# Mutating a two-helix minibinder against a flavin reductase-like protein

An aspartate stood out at this binding site, sitting between a proline and a glycine in a target loop that offered both a negative charge and accessible backbone. The target was a flavin reductase-like domain-containing protein from Alphaproteobacteria, and the binder was 64 residues long. All structures and binding effects described here were computed, not measured.

Target sequence: MYYATEKNDHGLSYNPIKACVVPRPIGWITSVSPDGLINAAPYSFFNMLSYSPPYVLFSGGGHVEDQKEKDSVANVRATGEFVYNMATWDQRDQMNNTGLIVDRAVEELAETGLEALPSKLVSPPRIKGAPVHLECKLHEIVNLPGKDATSTHQAVFGLVVGVHIADDAITAEGIFDVARYKPLSRLGYKDYAWTDESVIFQMEKRTPEEMSDKAPKSSE

Starting binder: SVEKELRRAQERLGYAQLVLEGLKERLAEEGSKKRAEEIRDLIAVVKRAIKRRKAEIAALKAMQ

Here is the predicted structure of the unmutated complex.
């Protein structure tokens, strides 16, 4: 089938567009308001963009009736800082709860069943139990115009200034075994997936320089 | 309880103070005159929030 996005006349029961861009990493973002309130929210529009130095992106939409609510984007605009926390199978319910809490009376991370750890270079805390934390400084916020307020998004670009990796995920060979933690990805509709060893394979490079002695061997 | 409210207020003050320190670092590294003015405005907002939090803590301690 084919459809143009201007009319969005795909004829399906649900909009298929988000199911076409999968699997998406989940950006589980902590931020702090100017008056010291912690916000934690998962973003399914998230990725790494570069690595020397490392840059990441998360993108979130406005709420139709609550554009004045403090959220991760507003906090990052005001403070210039945020933390990425890797979302995993073990914390999937707590991660989901941070996305479902719309009541501003929830003013503590502990009310979502989570514990905060201090960051080293930025003000927002790290979520205890996440195997990776990236401490980020704001690089740029780009508006992505929508057809209405519910479809307007803001893309937040962050420079990674600090990296935390769980020690027990680092093998004796010095490799980060991320599959041990079953990192979560968003699919379309209500679907998620996790990554473990059963779905991981390696691809061989065609040229000798791409198979340097410092790279893992392709047969493993 | 007053104890719970005091702990919450102290935690929020701590995070606001960390935000202030981060903004001061951004200001010190900023080369753009326009951007520096924006950061100074944000610093003023955070300083007012810190003052409000300190007053809140003092009031809660008086209630113990």
């Amino acid at each position: 089938m084919y459809y143009a996005t201007e009319k969005n006349d795909h004829g399906l029961s649900y909009n298929p567009i988000k199911a076409c861009v999968v699997p998406r990493p989940i950006g589980w973002i902590t931020s702090v308001s100017p008056d010291g309130l912690i916000n934690a929210a998962p973003y399914s529009f998230f990725n790494m963009l570069s690595y020397s130095p490392p840059y990441v992106l998360f993108s979130g939409g406005g709420h139709v009736e609550d554009q004045k609510e403090k959220d991760s984007v507003a906090n990052v605009r005001a403070t210039g800082e945020f933390v990425y926390n890797m979302a995993t199978w073990d914390q999937r319910d707590q991660m989901n709860n941070t996305g479902l809490i719309v009541d501003r009376a929830v003013e503590e991370l502990a009310e979502t069943g989570l514990e905060a750890l201090p960051s080293k270079l930025v003000s927002p805390p790290r979520i205890k139990g996440a195997p990776v934390h990236l401490e980020c400084k704001l690089h740029e916020i780009v508006n992505l115009p929508g057809k209405d307020a519910t479809s307007t998004h803001q893309a937040v670009f962050g420079l990674v200034v600090g990296v935390h990796i769980a020690d027990d995920a680092i093998t004796a060979e010095g490799i980060f075994d991320v599959a041990r933690y079953k990192p979560l990805s968003r699919l379309g509709y209500k679907d998620y997936a996790w990554t473990d060893e059963s779905v991981i394979f390696q691809m061989e490079k065609r040229t000798p320089e791409e198979m340097s002695d410092k790279a893992p061997k392709s047969s493993e | 309880s007053v104890e719970k409210e005091l702990r919450r207020a102290q935690e929020r003050l701590g995070y606001a103070q960390l935000v202030l320190e981060g903004l001061k670092e951004r200001l010190a590294e900023e080369g753009s005159k326009k951007r520096a003015e924006e950061i100074r405005d944000l610093i003023a907002v955070v300083k007012r929030a810190i003052k409000r939090r300190k007053a809140e803590i003092a009031a809660l301690k008086a209630m113990q």

In the starting model, the binder's first helix ran from the target's acidic Glu107 and Glu108, across a nonpolar patch around Val32 and Ile38, to Thr79. Its second helix lay along the target's Ala78 and the loop residues Pro34 and Asp35. Each trial was made from the running best and compared with it.

## Trial 1: R53K

R53K, in the binder's second helix, was predicted to destabilize the complex severely. Arg53 had formed a salt bridge with target Asp35 and a hydrogen bond to its backbone, whereas the lysine variant could not be placed reliably. Lysine retained the charge, so arginine's reach and multiple hydrogen-bond donors probably mattered.

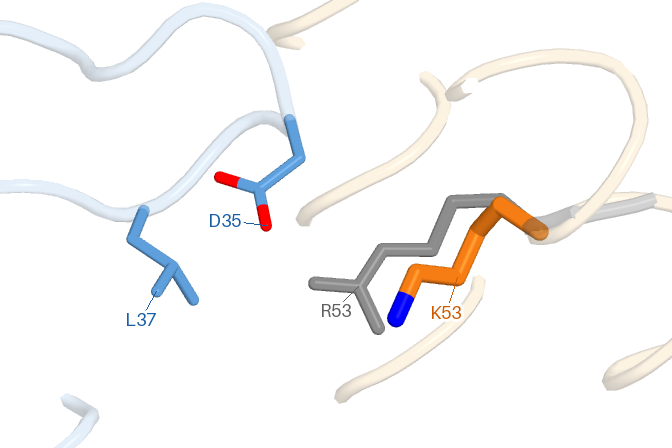
R53K beside target Asp35 and Leu37, overlaid on the earlier pose, with the old side chain gray, the new one orange and target residues blue. The close-ups each come from a single predicted structure, whose polar contacts are dashed; the text counts only contacts that most of the models share.

## Trial 2: L18V

In the first helix, L18V was computed to be unfavorable. Leu18 had rested against target Ser123, and with valine the binding geometry became uncertain. Valine is shorter and less suited to helices, and either property may have contributed.

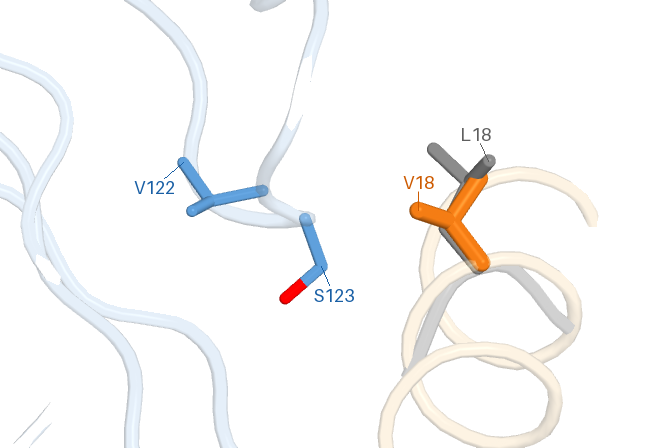
L18V near target Val122 and Ser123.

## Trial 3: Y15L

The first-helix mutation Y15L was computed to be strongly unfavorable. Tyr15 had covered the target's Val32, Gly36, Ile38 and Pro125, while the leucine variant gave no dependable model of the complex. A broad aromatic ring likely spanned this patch in a way that a smaller aliphatic group could not.

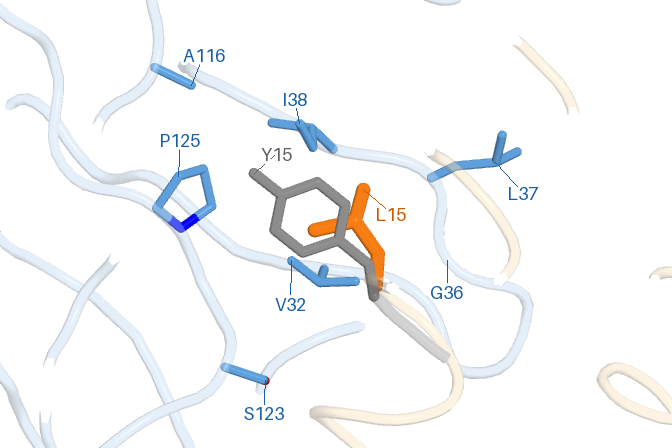
Y15L on the earlier pose, with target residues including Val32, Gly36, Ile38 and Pro125.

## Trial 4: A16S

A16S, also in the first helix, was predicted to stabilize the complex and became the running best. Ala16 had only grazed the target's Pro34, Asp35 and Gly36, but serine hydrogen-bonded to the backbone of those residues. Its small hydroxyl apparently satisfied the loop's polar groups without crowding them.

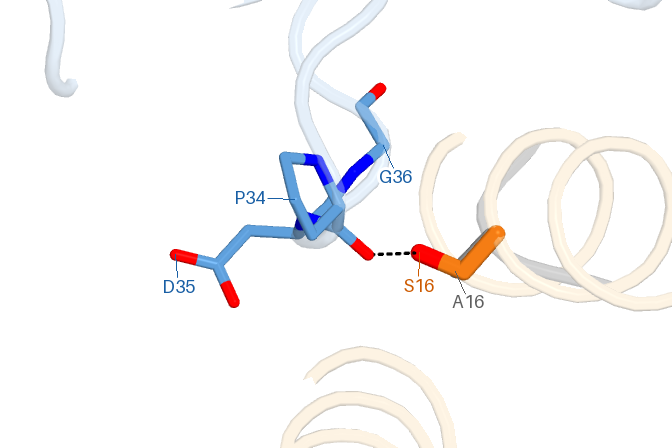
A16S beside target Pro34, Asp35 and Gly36.

## Trial 5: A49D

On the second helix, A49D was predicted to destabilize the complex greatly. Ala49 had sat against target Asp35, and the variant had no trustworthy placement. Repulsion between neighboring carboxylates was a plausible cause, as was the added bulk.

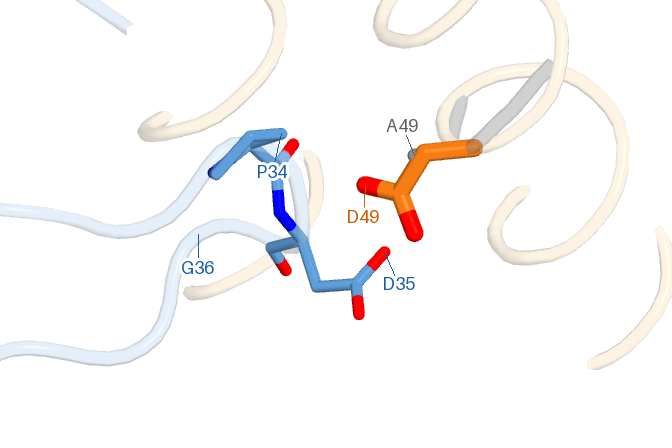
A49D on the earlier pose, with target Pro34, Asp35 and Gly36.

## Trial 6: R53T

R53T was computed to be highly unfavorable. In the running best, binder Arg53 hydrogen-bonded to the backbone of target Asp35, but with threonine the docking was unresolved. Together with the lysine result, this suggested that the loop was best reached by a long side chain ending in a guanidinium group.

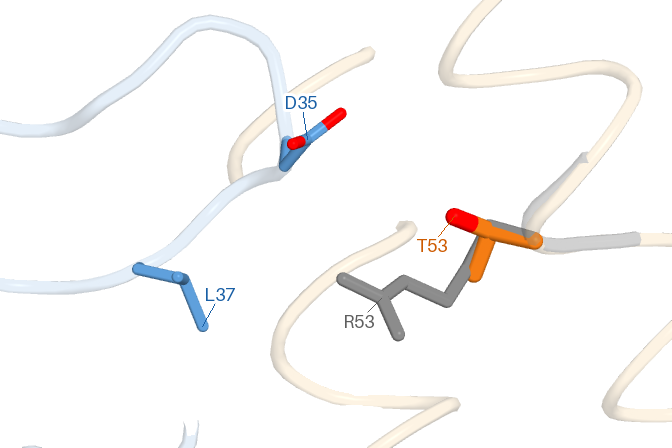
R53T on the earlier pose, near target Asp35 and Leu37.

## Trial 7: R12A

The first-helix mutation R12A was predicted to destabilize the complex substantially. Arg12 had lain against target Gly36 and Leu37 and formed a salt bridge with Glu108. Alanine kept only the Gly36 contact, and the binder shifted. Losing packing and charge pairing together probably explained the result.

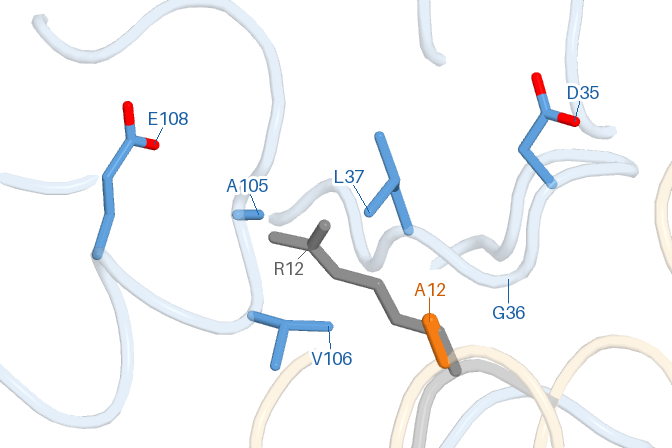
R12A with target residues including Gly36, Leu37 and Glu108.

## Trial 8: R35K and L42N

R35K and L42N, both in the second helix, were together computed to be favorable, and both were carried forward alongside A16S. Binder Arg35 had made no consistent contact, and Lys35 only brushed target His139. Asn42 preserved leucine's contact with target Ala78 and added hydrogen bonds to the backbone of Arg77 and Ala78. Binder Arg26 also gained a hydrogen bond to the backbone of target Leu138.

An amide pairing with the backbone of a target helix offered a reasonable explanation, but neither mutation was tried alone, so the credit could not be divided.

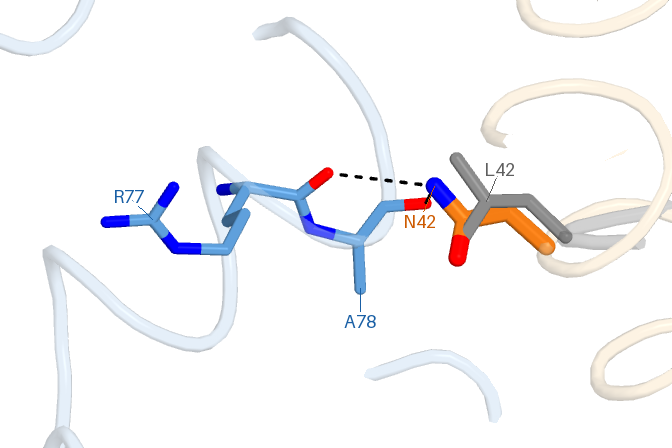
L42N beside target Arg77 and Ala78.

## Trial 9: R12E

The charge reversal R12E was computed to be strongly unfavorable. Glutamate kept arginine's contacts with target Gly36 and Leu37 and added Ala105, while binder Tyr15 picked up target Val106. However, binder Arg8 lost its salt bridge to target Glu108, and binder Arg26 lost its bond to the target's Leu138 backbone. A negative charge near the target's acidic patch may have disturbed the wider fit.

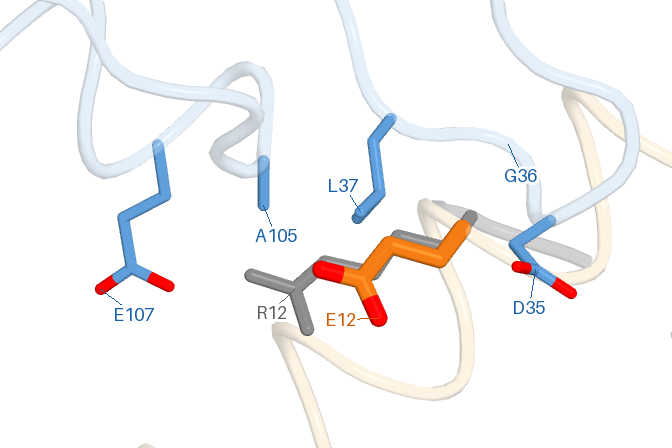
R12E with target residues including Gly36, Leu37, Ala105 and Glu107.

## Trial 10: V45E

V45E, in the second helix, was predicted to stabilize the complex and joined the running best. Valine and glutamate both leaned on target Pro34, and the contact gained was a distant one, between binder Arg8 and target Glu107. The local contacts did not explain the improvement, although glutamate's greater helix propensity may have helped.

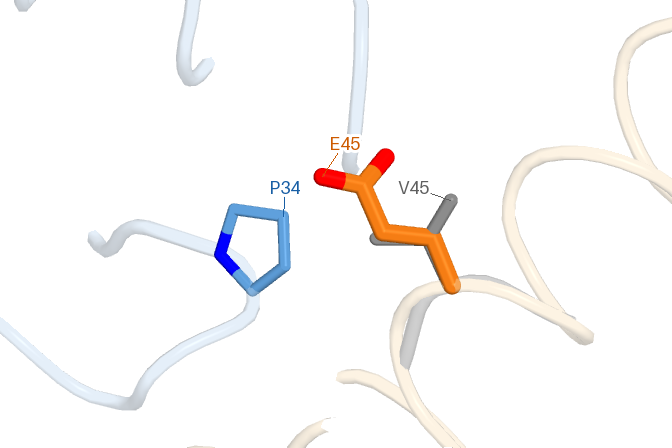
V45E next to target Pro34.

## Trial 11: E11H

In the first helix, E11H was computed to be very unfavorable. Glu11 had scarcely reached target Glu107, whereas histidine settled against it. Meanwhile the binder's Arg8, Arg12 and Tyr15 lost their packing against the target's Glu107, Gly36 and Pro125, respectively. The new contact seemed to come at the expense of more useful ones.

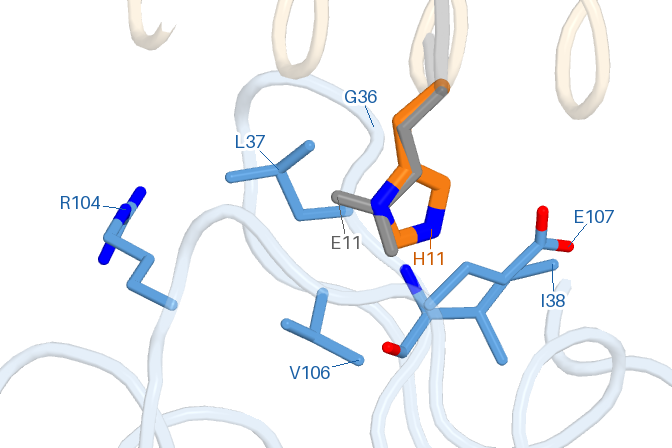
E11H with the old binder overlaid on the new pose, near target residues including Gly36, Val106 and Glu107.

## Trial 12: E11K and R26D

Combining E11K and R26D in the first helix was predicted to destabilize the complex sharply. Lys11 turned a marginal contact with target Glu107 into a salt bridge. Asp26 paired with target Lys137, replacing arginine's contact with Gly80 and hydrogen bond to the Leu138 backbone. Binder Tyr15 also lost target Pro125. The new salt bridges apparently could not repay these losses, though neither mutation could be blamed individually.

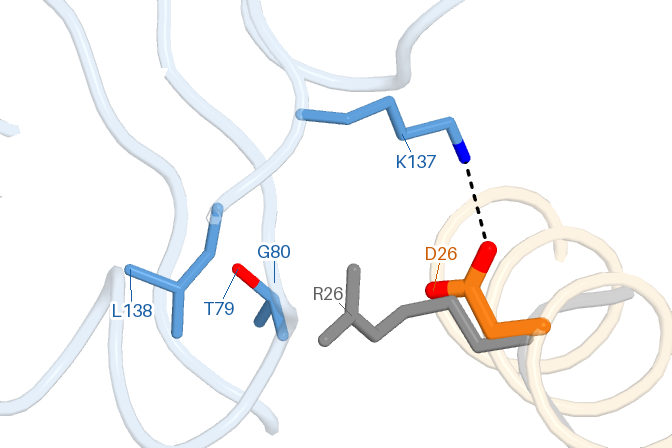
R26D among target Thr79, Gly80, Lys137 and Leu138.

## Trial 13: R12D

R12D was computed to be unfavorable by a wide margin. In the running best, binder Arg12 touched target Gly36 and Leu37 and paired with Glu107, while the aspartate variant had no reliable docked arrangement. Alanine, glutamate and aspartate had all fared much worse here, pointing to a need for a long, positive side chain.

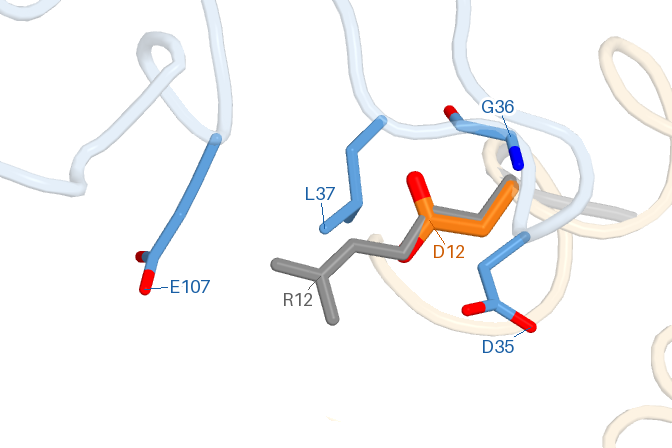
R12D on the earlier pose, with target Asp35, Gly36, Leu37 and Glu107.

## Trial 14: R8K and Y15D

Together, the first-helix mutations R8K and Y15D were predicted to destabilize the complex severely. Arg8 had lain against target Glu107 in a salt bridge, and Tyr15 had covered the target's nonpolar patch. The variant's position was too uncertain to assign contacts. Burying a carboxylate in place of the ring was a likely cost, consistent with Y15L, but the effect of R8K was not isolated.

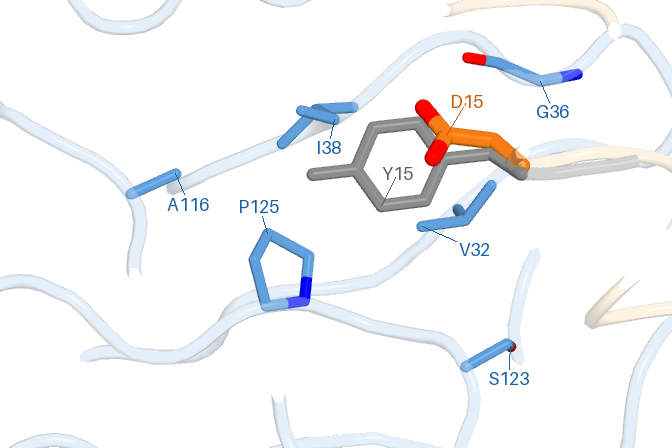
Y15D on the earlier pose, with target residues including Val32, Gly36, Ile38 and Pro125.

## Trial 15: V19Q

Further along the first helix, V19Q was computed to be highly unfavorable. Val19 had nestled against target Val32 and Thr79, and no convincing complex emerged with glutamine. A longer, polar side chain probably fitted poorly in a space suited to a compact hydrophobic one.

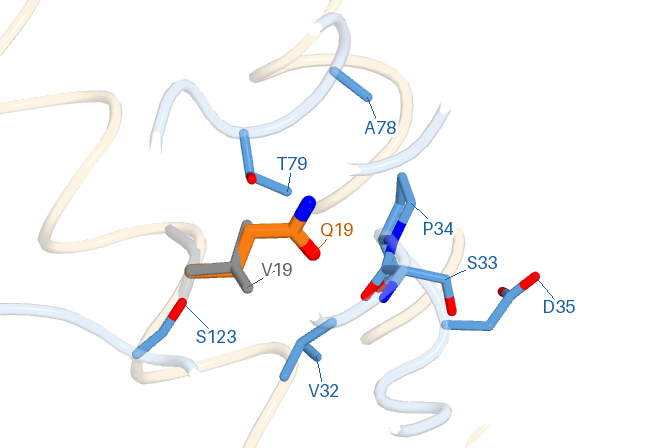
V19Q on the earlier pose, with target residues including Val32, Pro34 and Thr79.

## Trial 16: R26N

R26N, late in the first helix, was predicted to destabilize the complex. Asparagine hydrogen-bonded to target Lys137 but gave up arginine's contacts with Gly80 and the Leu138 backbone. Binder Arg8 also lost its packing against target Glu107. Like aspartate, asparagine was presumably too short to reach the backbone of that strand.

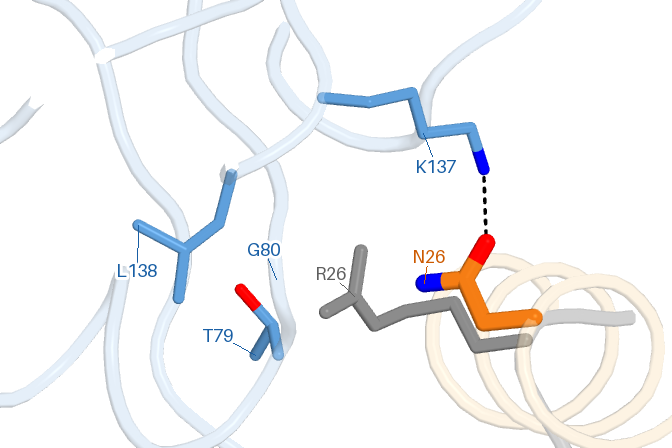
R26N among target Thr79, Gly80, Lys137 and Leu138.

## Trial 17: N42F

The second-helix mutation N42F was computed to be strongly unfavorable. Phenylalanine pressed against target Arg77 and Ala78 but could not make asparagine's hydrogen bonds to their backbone. Binder Arg8 lost its packing against target Glu107, and binder Arg26 its bond to target Leu138. This position appeared to prefer a modest polar group to hydrophobic bulk.

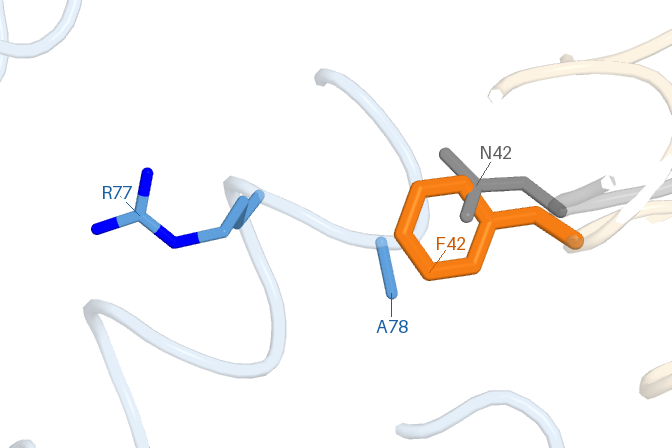
N42F beside target Arg77 and Ala78.

## The final design: A16S, R35K, L42N and V45E

The overall best was the design from trial 10. Its four mutations together were computed to be strongly favorable relative to the start, and its interface was modelled with confidence.

Final binder: SVEKELRRAQERLGYSQLVLEGLKERLAEEGSKKKAEEIRDNIAEVKRAIKRRKAEIAALKAMQ

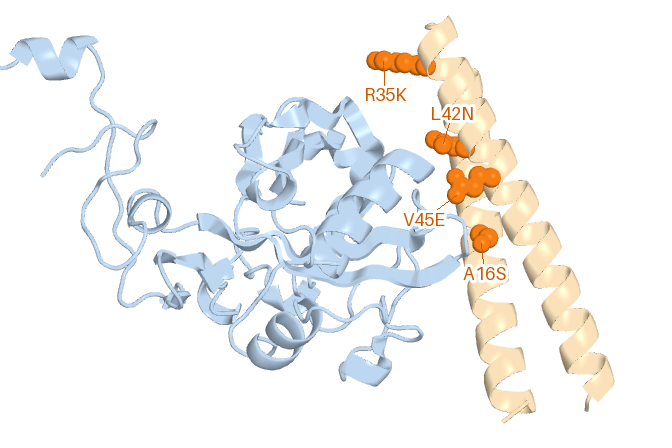
The whole final complex, with the target pale blue, the binder pale orange and the side chains that differ from the start as orange spheres.

## What this target wants from a binder

On the binder's first helix, the predictions favored a nonpolar center: aromatic Tyr15 over the target's Val32, Gly36, Ile38 and Pro125, compact Val19 against target Val32 and Thr79, and Leu18 against target Ser123. Long, positive side chains flanked it, with Arg12 and Arg8 facing target Glu107 and Arg26 reaching the target's Leu138 backbone.

They also favored hydrogen-bond donors directed at the target's backbone. Binder Ser16 and Arg53 served the target loop from Pro34 to Gly36, and binder Asn42 served target Arg77 and Ala78. Beside that loop, the binder did best with a small Ala49 and with Glu45 in place of valine.

The predictions argued against acidic residues at binder positions 12 and 49, shortening Arg12, Leu18, Arg26 or Arg53, removing the Tyr15 ring, and placing histidine at 11, glutamine at 19 or phenylalanine at 42. Added contacts, even salt bridges, were not favored when established ones elsewhere in the interface were lost.